Designing a nanobody against the sulfur relay protein DsrH

DsrH is a small sulfur relay protein from Gammaproteobacteria. The site considered here consists mostly of loops, with adjoining stretches of strand and helix.

Target sequence: MTLHTLNRAPSNAALLADCLRACSSGDTLLLIEDGAYCALAGQPIAWPIGVTVCALAADVAARGLDNRLASSIEQVDDAGFVQLCCEHARVISWY

Starting nanobody: EVQLVESGGGVVQPGGSLRLSCVASRIIVRLDEMAWYRQTPGNQRDWLATINTEDQTVYADSVKGRFTVSRDNAKNTVYLQMNSLRPEDTALYYCRDNTRLYWGQGTLVTVSS

A model of the two together, with the target as the first chain:
Amino acid sequence: MTLHTLNRAPSNAALLADCLRACSSGDTLLLIEDGAYCALAGQPIAWPIGVTVCALAADVAARGLDNRLASSIEQVDDAGFVQLCCEHARVISWY
Amino acid sequence: EVQLVESGGGVVQPGGSLRLSCVASRIIVRLDEMAWYRQTPGNQRDWLATINTEDQTVYADSVKGRFTVSRDNAKNTVYLQMNSLRPEDTALYYCRDNTRLYWGQGTLVTVSS
């Protein structure tokens, strides 16, 4: 199981596409920094089945997105981020 | 408080079948995307199967054709039907809520003659 982090907004379509292509079923994608914009409700992103998608709560709050996220995307706090790192064998950062 | 409870594990002979259940607590109003994993001692958890809210499913190659994931939203329960069991299927089996990020406690399956 691999933990992926993505820190760029969905306007960077190439990075997002590369990230999603690399995700395997059973992996986790954590949206951080400007990647939190990918979590907005109404974004036309086809998340791969079997990939857990979540957003870092601090980055959501910093951008004022708290009540605007897709219902399928849970927020994790900093402790949750540490927990995800412990649960996955690898971390891949997409920047 | 425990959010997910697995059951249905036990001892079975090779070629046998088991059906695992995962009951979500009543605080989880409806099931979201759910998955099954398994773990052998000293190893990371291995992903087995996922079912989303539209009942689309995906399976690991090691279990495809032998295992079936299903759900009963009225009972807040996810099932794993395991057929044609092999000794290498012996593991602790976990249910996971992929949206809320909860793990169950696990149920042990032993396949031996």
């Amino acid at each position: 199981m691999t933990l992926h982090t993505l820190n760029r907004a969905p306007s960077n379509a190439a990075l997002l596409a590369d990230c999603l292509r690399a995700c395997s079923s059973g992996d986790t994608l954590l949206l951080i920094e400007d990647g939190a914009y990918c979590a907005l409700a109404g974004q036309p992103i086809a998340w791969p089945i079997g990939v857990t998608v979540c957003a870092l709560a601090a980055d959501v709050a910093a951008r004022g997105l708290d009540n605007r996220l897709a219902s399928s995307i849970e927020q994790v706090d900093d402790a949750g981020f540490v927990q995800l790192c412990c649960e996955h064998a690898r971390v891949i950062s997409w920047y | 408080e425990v959010q997910l409870v697995e059951s249905g594990g036990g001892v079975v002979q090779p070629g046998g079948s088991l059906r695992l259940s995962c009951v979500a607590s009543r605080i989880i109003v409806r099931l979201d995307e759910m998955a099954w994993y398994r773990q052998t001692p000293g190893n990371q958890r291995d992903w087995l199967a996922t079912i989303n809210t539209e009942d689309q499913t995906v399976y690991a190659d090691s279990v495809k054709g032998r295992f079936t994931v299903s759900r009963d939203n009225a009972k807040n329960t996810v099932y794993l039907q395991m057929n044609s069991l092999r000794p290498e299927d012996t593991a602790l089996y976990y249910c996971r809520d992929n949206t809320r990020l909860y793990w169950g406690q696990g149920t042990l399956v032993t396949v031996s003659s």

Residues are numbered sequentially along each chain, not by an antibody scheme. All structures and binding effects described here are computed, and only experiments could confirm them. Each mutant is built on, and compared with, the best design so far, called the working design. The starting nanobody has no reliably modelled position on the target.

The first substitution, L31M in CDR1, is predicted to be advantageous. The complex can now be modelled with confidence, yet the flexible, unbranched Met31 makes no lasting contact with DsrH. Any benefit is presumably indirect, and this mutant becomes the working design.

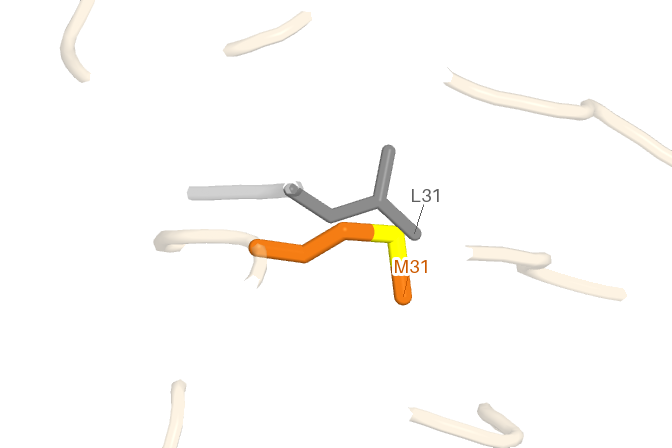
L31M, with no target residue close enough to draw; close-ups show old side chains in gray, new ones in orange and target residues in blue. Throughout, dashed lines are the polar contacts of just the one model drawn; the description keeps to bonds found in a majority of the models.

With V29I, also in CDR1, the nanobody is less likely to bind, by the model. Val29 has no stable contact with the target, and adding a methylene group leaves the complex uncertain. The contacts offer no explanation, and Val29 stays.

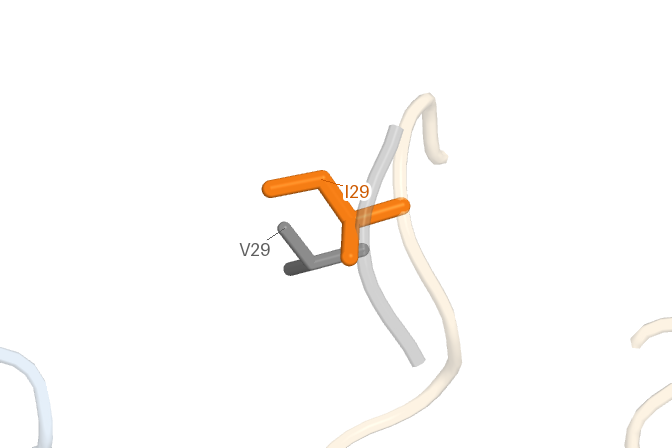
V29I, with no target residue close enough to draw.

The mutant I28S/D32S/D55G is predicted to be strongly advantageous. None of these CDR1 and CDR2 positions touches the target consistently, before or after. The gain appears in CDR3, where the nanobody's Arg100 now forms a salt bridge with target Glu74 and a hydrogen bond to the backbone of Ser71. Smaller side chains and the loss of two negative charges may let the loops settle differently, but no substitution can be credited alone. All three are carried forward.

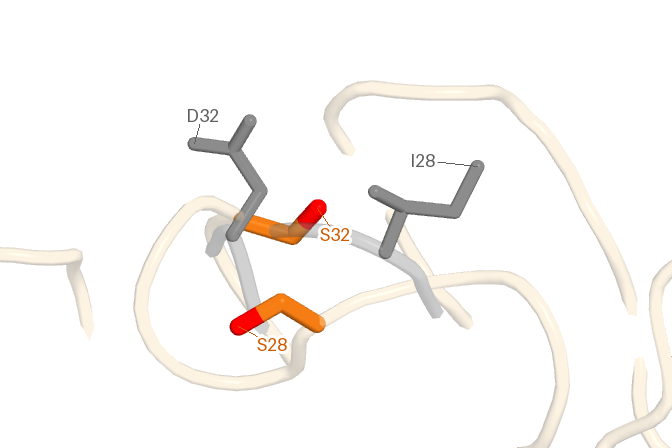
I28S and D32S, with the old binder laid onto the new pose and no target residue close enough to draw.

T53K in CDR2 makes binding much less likely, by the model. Thr53 has no persistent target contact, yet a long, positively charged lysine here leaves no dependable complex. No lost contact accounts for this, and threonine is kept.

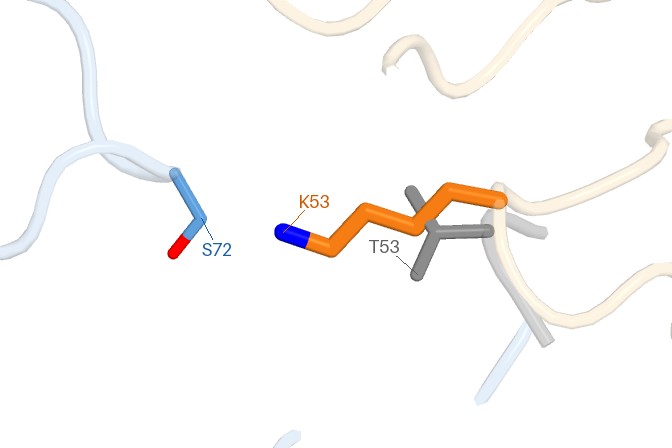
T53K, shown with target Ser72.

V58Y is predicted to be severely damaging. The nanobody's Val58, in CDR2, rests against target Ser25 and Ile49, whereas the tyrosine mutant cannot be placed reliably. A compact hydrophobic group suits the neighbouring isoleucine, and a large aromatic ring probably does not fit. Valine remains.

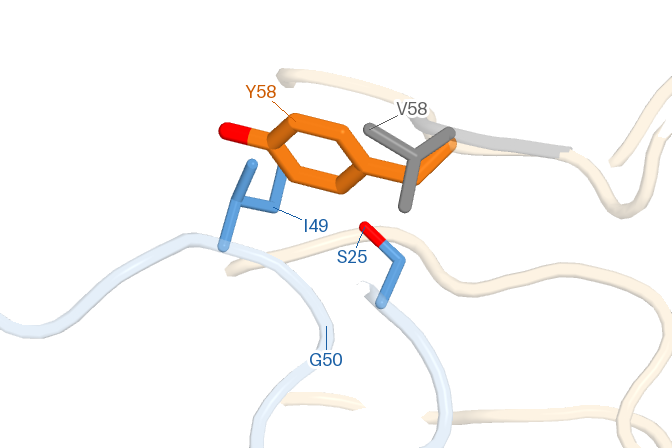
V58Y laid onto the earlier design's pose, with target Ser25, Ile49 and Gly50.

V29I, tried in the present working design, is predicted to be advantageous. Like valine, Ile29 makes no lasting target contact, but the nanobody's framework residue Gln44 gains a contact with target Glu87. The same substitution was unfavorable before I28S/D32S/D55G, so its effect appears to depend on the surrounding sequence. Ile29 joins the working design.

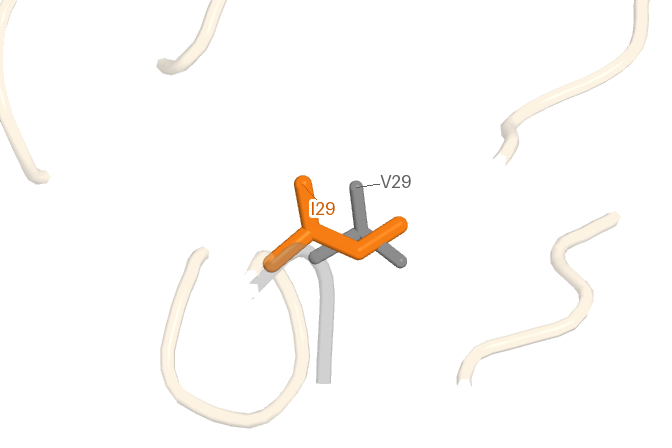
V29I, with no target residue near enough to be shown.

For T99K in CDR3, the prediction is severe damage. Thr99 lies against target Ser72, and with lysine there the model no longer settles on a binding position. A short polar side chain seems better suited to this close approach than a long, charged one, so Thr99 is retained.

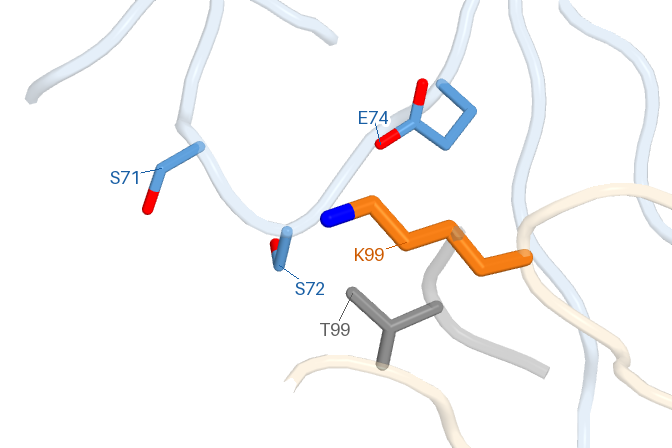
T99K, with target Ser71, Ser72 and Glu74.

The mutant S32D/G55D/N98L is far less likely to bind, by the model, and yields no trustworthy complex. It restores two aspartates at positions without stable target contacts and puts leucine in place of CDR3 Asn98, which grazes target Thr52. The returning charges, the loss of the polar amide or both could be responsible. None of the substitutions is kept.

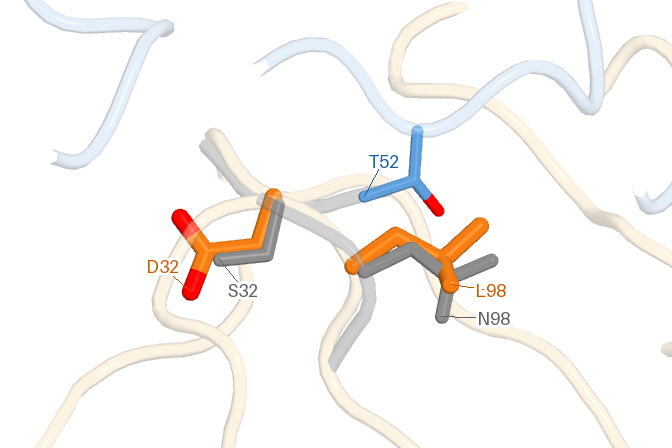
N98L and S32D laid onto the earlier design's pose, with target Thr52.

R100Y is also predicted to be highly damaging. Arg100 lies along target Glu74, pairs with its negative charge and hydrogen-bonds to the Ser71 backbone. Tyrosine has neither the positive charge nor the guanidinium group's array of hydrogen-bond donors, which plausibly explains why the mutant has no well-defined position. Arginine stays.

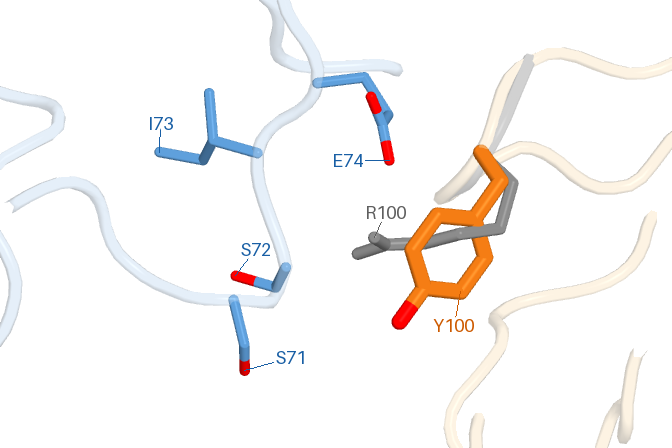
R100Y laid onto the earlier design's pose, with target Ser71, Ser72, Ile73 and Glu74.

With T57I/V58R/R100K, the modelled likelihood of binding falls sharply. In the working design, CDR2 Thr57 brushes target Ile49 and Val58 sits against it, while the mutant gives no reliable arrangement. Arginine at 58 would bring bulk and charge to a hydrophobic contact. Lysine at 100 keeps its charge but may not span target Glu74 and Ser71 as arginine does. These effects cannot be separated, and the mutant is set aside.

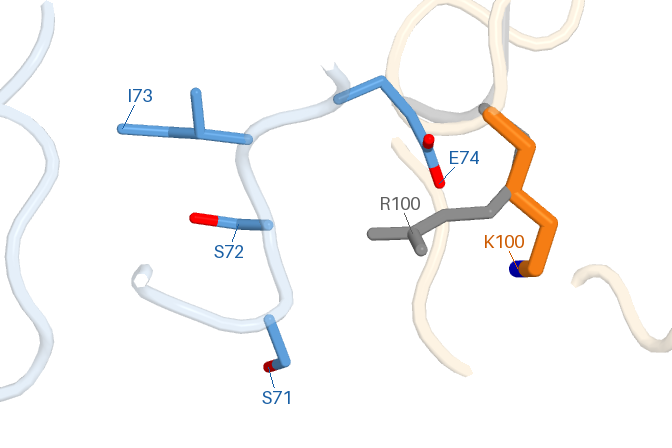
R100K laid onto the earlier design's pose, with target Ser71, Ser72, Ile73 and Glu74.

T99R is predicted to be very damaging. Threonine's contact with target Ser72 again gives way to an uncertain complex. Together with the lysine result, this suggests that position 99 accepts a long, positive side chain poorly, even with acidic target Glu74 nearby. Thr99 is kept.

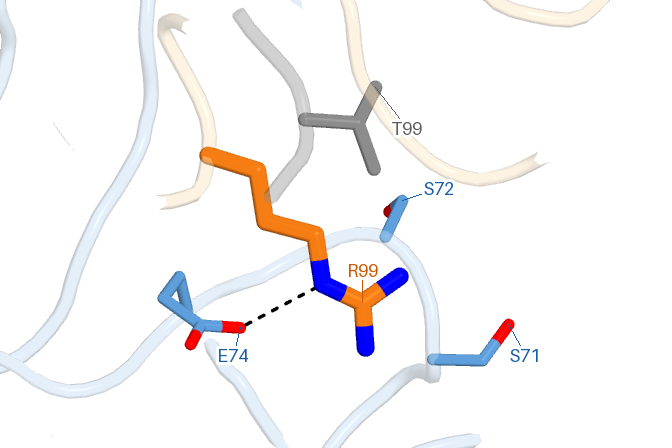
T99R, with target Ser71, Ser72 and Glu74.

The model rates E33F/Q56L/R100K as much less likely to bind and cannot place it with confidence. In CDR1, Glu33 hydrogen-bonds to the backbone of target Gly50, which a phenylalanine side chain cannot do. CDR2 Gln56 only skims target Ile49, and Lys100 again replaces the arginine that engages Ser71 and Glu74. Any of these changes could contribute, and none is adopted.

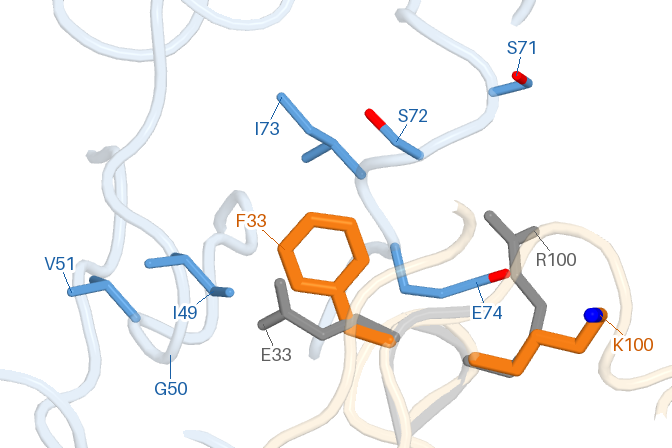
E33F and R100K laid onto the earlier design's pose, with target residues including Gly50, Ser71 and Glu74.

E33D/T99H/R100Y is likewise predicted to do severe damage, leaving the complex unresolved. The shorter Asp33 may fail to reach target Gly50, His99 brings a ring to the Ser72 contact, and Tyr100 cannot form the salt bridge with Glu74. Because R100Y is highly unfavorable alone, this result says little about the other two substitutions. The working design is unchanged.

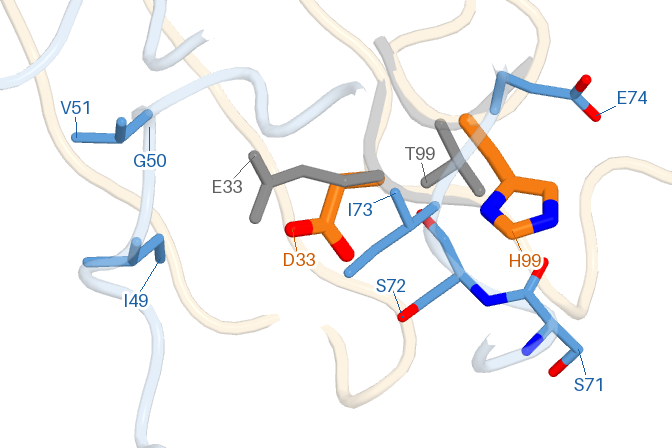
E33D and T99H laid onto the earlier design's pose, with target residues including Gly50, Ser72 and Glu74.

Q56Y leaves the nanobody far less likely to bind, by the model. Gln56 makes only glancing contact with target Ile49, yet the tyrosine mutant has no dependable position. So light a contact does not explain the loss, although the ring may be awkward for the loop or the interface. Glutamine remains.

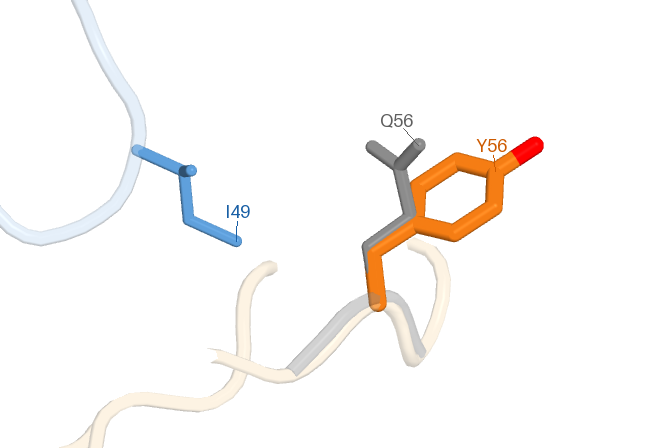
Q56Y laid onto the earlier design's pose, with target Ile49.

L101M in CDR3 is predicted to be tolerated, with essentially no change. Leu101 rests on target Glu74, whereas the more flexible Met101 lies against Thr52, Cys54 and Val76. Elsewhere, the nanobody's Gln44 loses its contact with target Glu87. The gains and losses appear to balance, and leucine is retained.

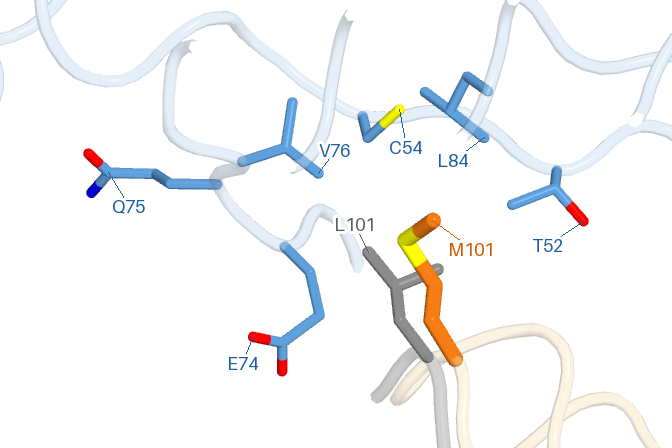
L101M, with target residues including Thr52, Cys54, Glu74 and Val76.

For T57F, the predicted likelihood of binding is about the same as before. Threonine and phenylalanine both make only marginal contact with target Ile49, suggesting that this position has room for a ring but gains nothing from it. Thr57 stays.

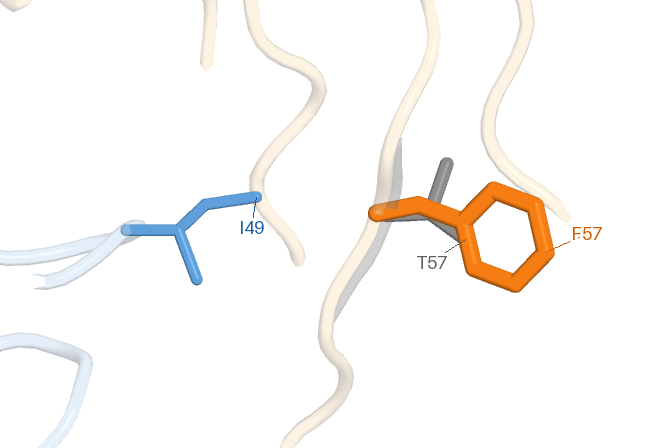
T57F, with target Ile49.

The best design overall carries I28S/V29I/L31M/D32S/D55G. It has a confidently modelled interface and is predicted to be far more likely to bind than the starting nanobody.

Final nanobody: EVQLVESGGGVVQPGGSLRLSCVASRISIRMSEMAWYRQTPGNQRDWLATINTEGQTVYADSVKGRFTVSRDNAKNTVYLQMNSLRPEDTALYYCRDNTRLYWGQGTLVTVSS

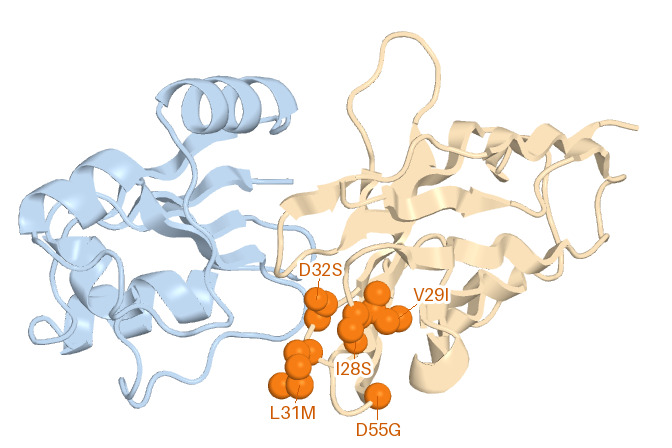
The final complex, with the target in pale blue, the binder in pale orange and side chains that differ from the start as orange spheres.

The predictions favor a binder whose CDR3 presents arginine at 100 to target Glu74 and the Ser71 backbone, a small residue such as threonine at 99 against Ser72, and leucine or methionine at 101. Around target Ile49, they favor compact, hydrophobic Val58. The modelled interface also uses hydrogen bonds from the nanobody's Glu33 to the target's Gly50 backbone and from Arg96 to Thr52, while CDR2 Thr50 and Asn52 meet target Gly50 and Ile49. The framework contributes too, although it was not varied: Tyr37 and Trp47 cover target Met1, Trp47 also meets Ser25 and Gly26, and Gln44 hydrogen-bonds to the backbone of Cys86, His88 and Ala89.

Away from direct contact, the predictions favor Met31 and the combination of Ser28, Ser32 and Gly55, with Ile29 in that setting. They argue against lysine at 53, lysine or arginine at 99, and tyrosine at 56, 58 or 100.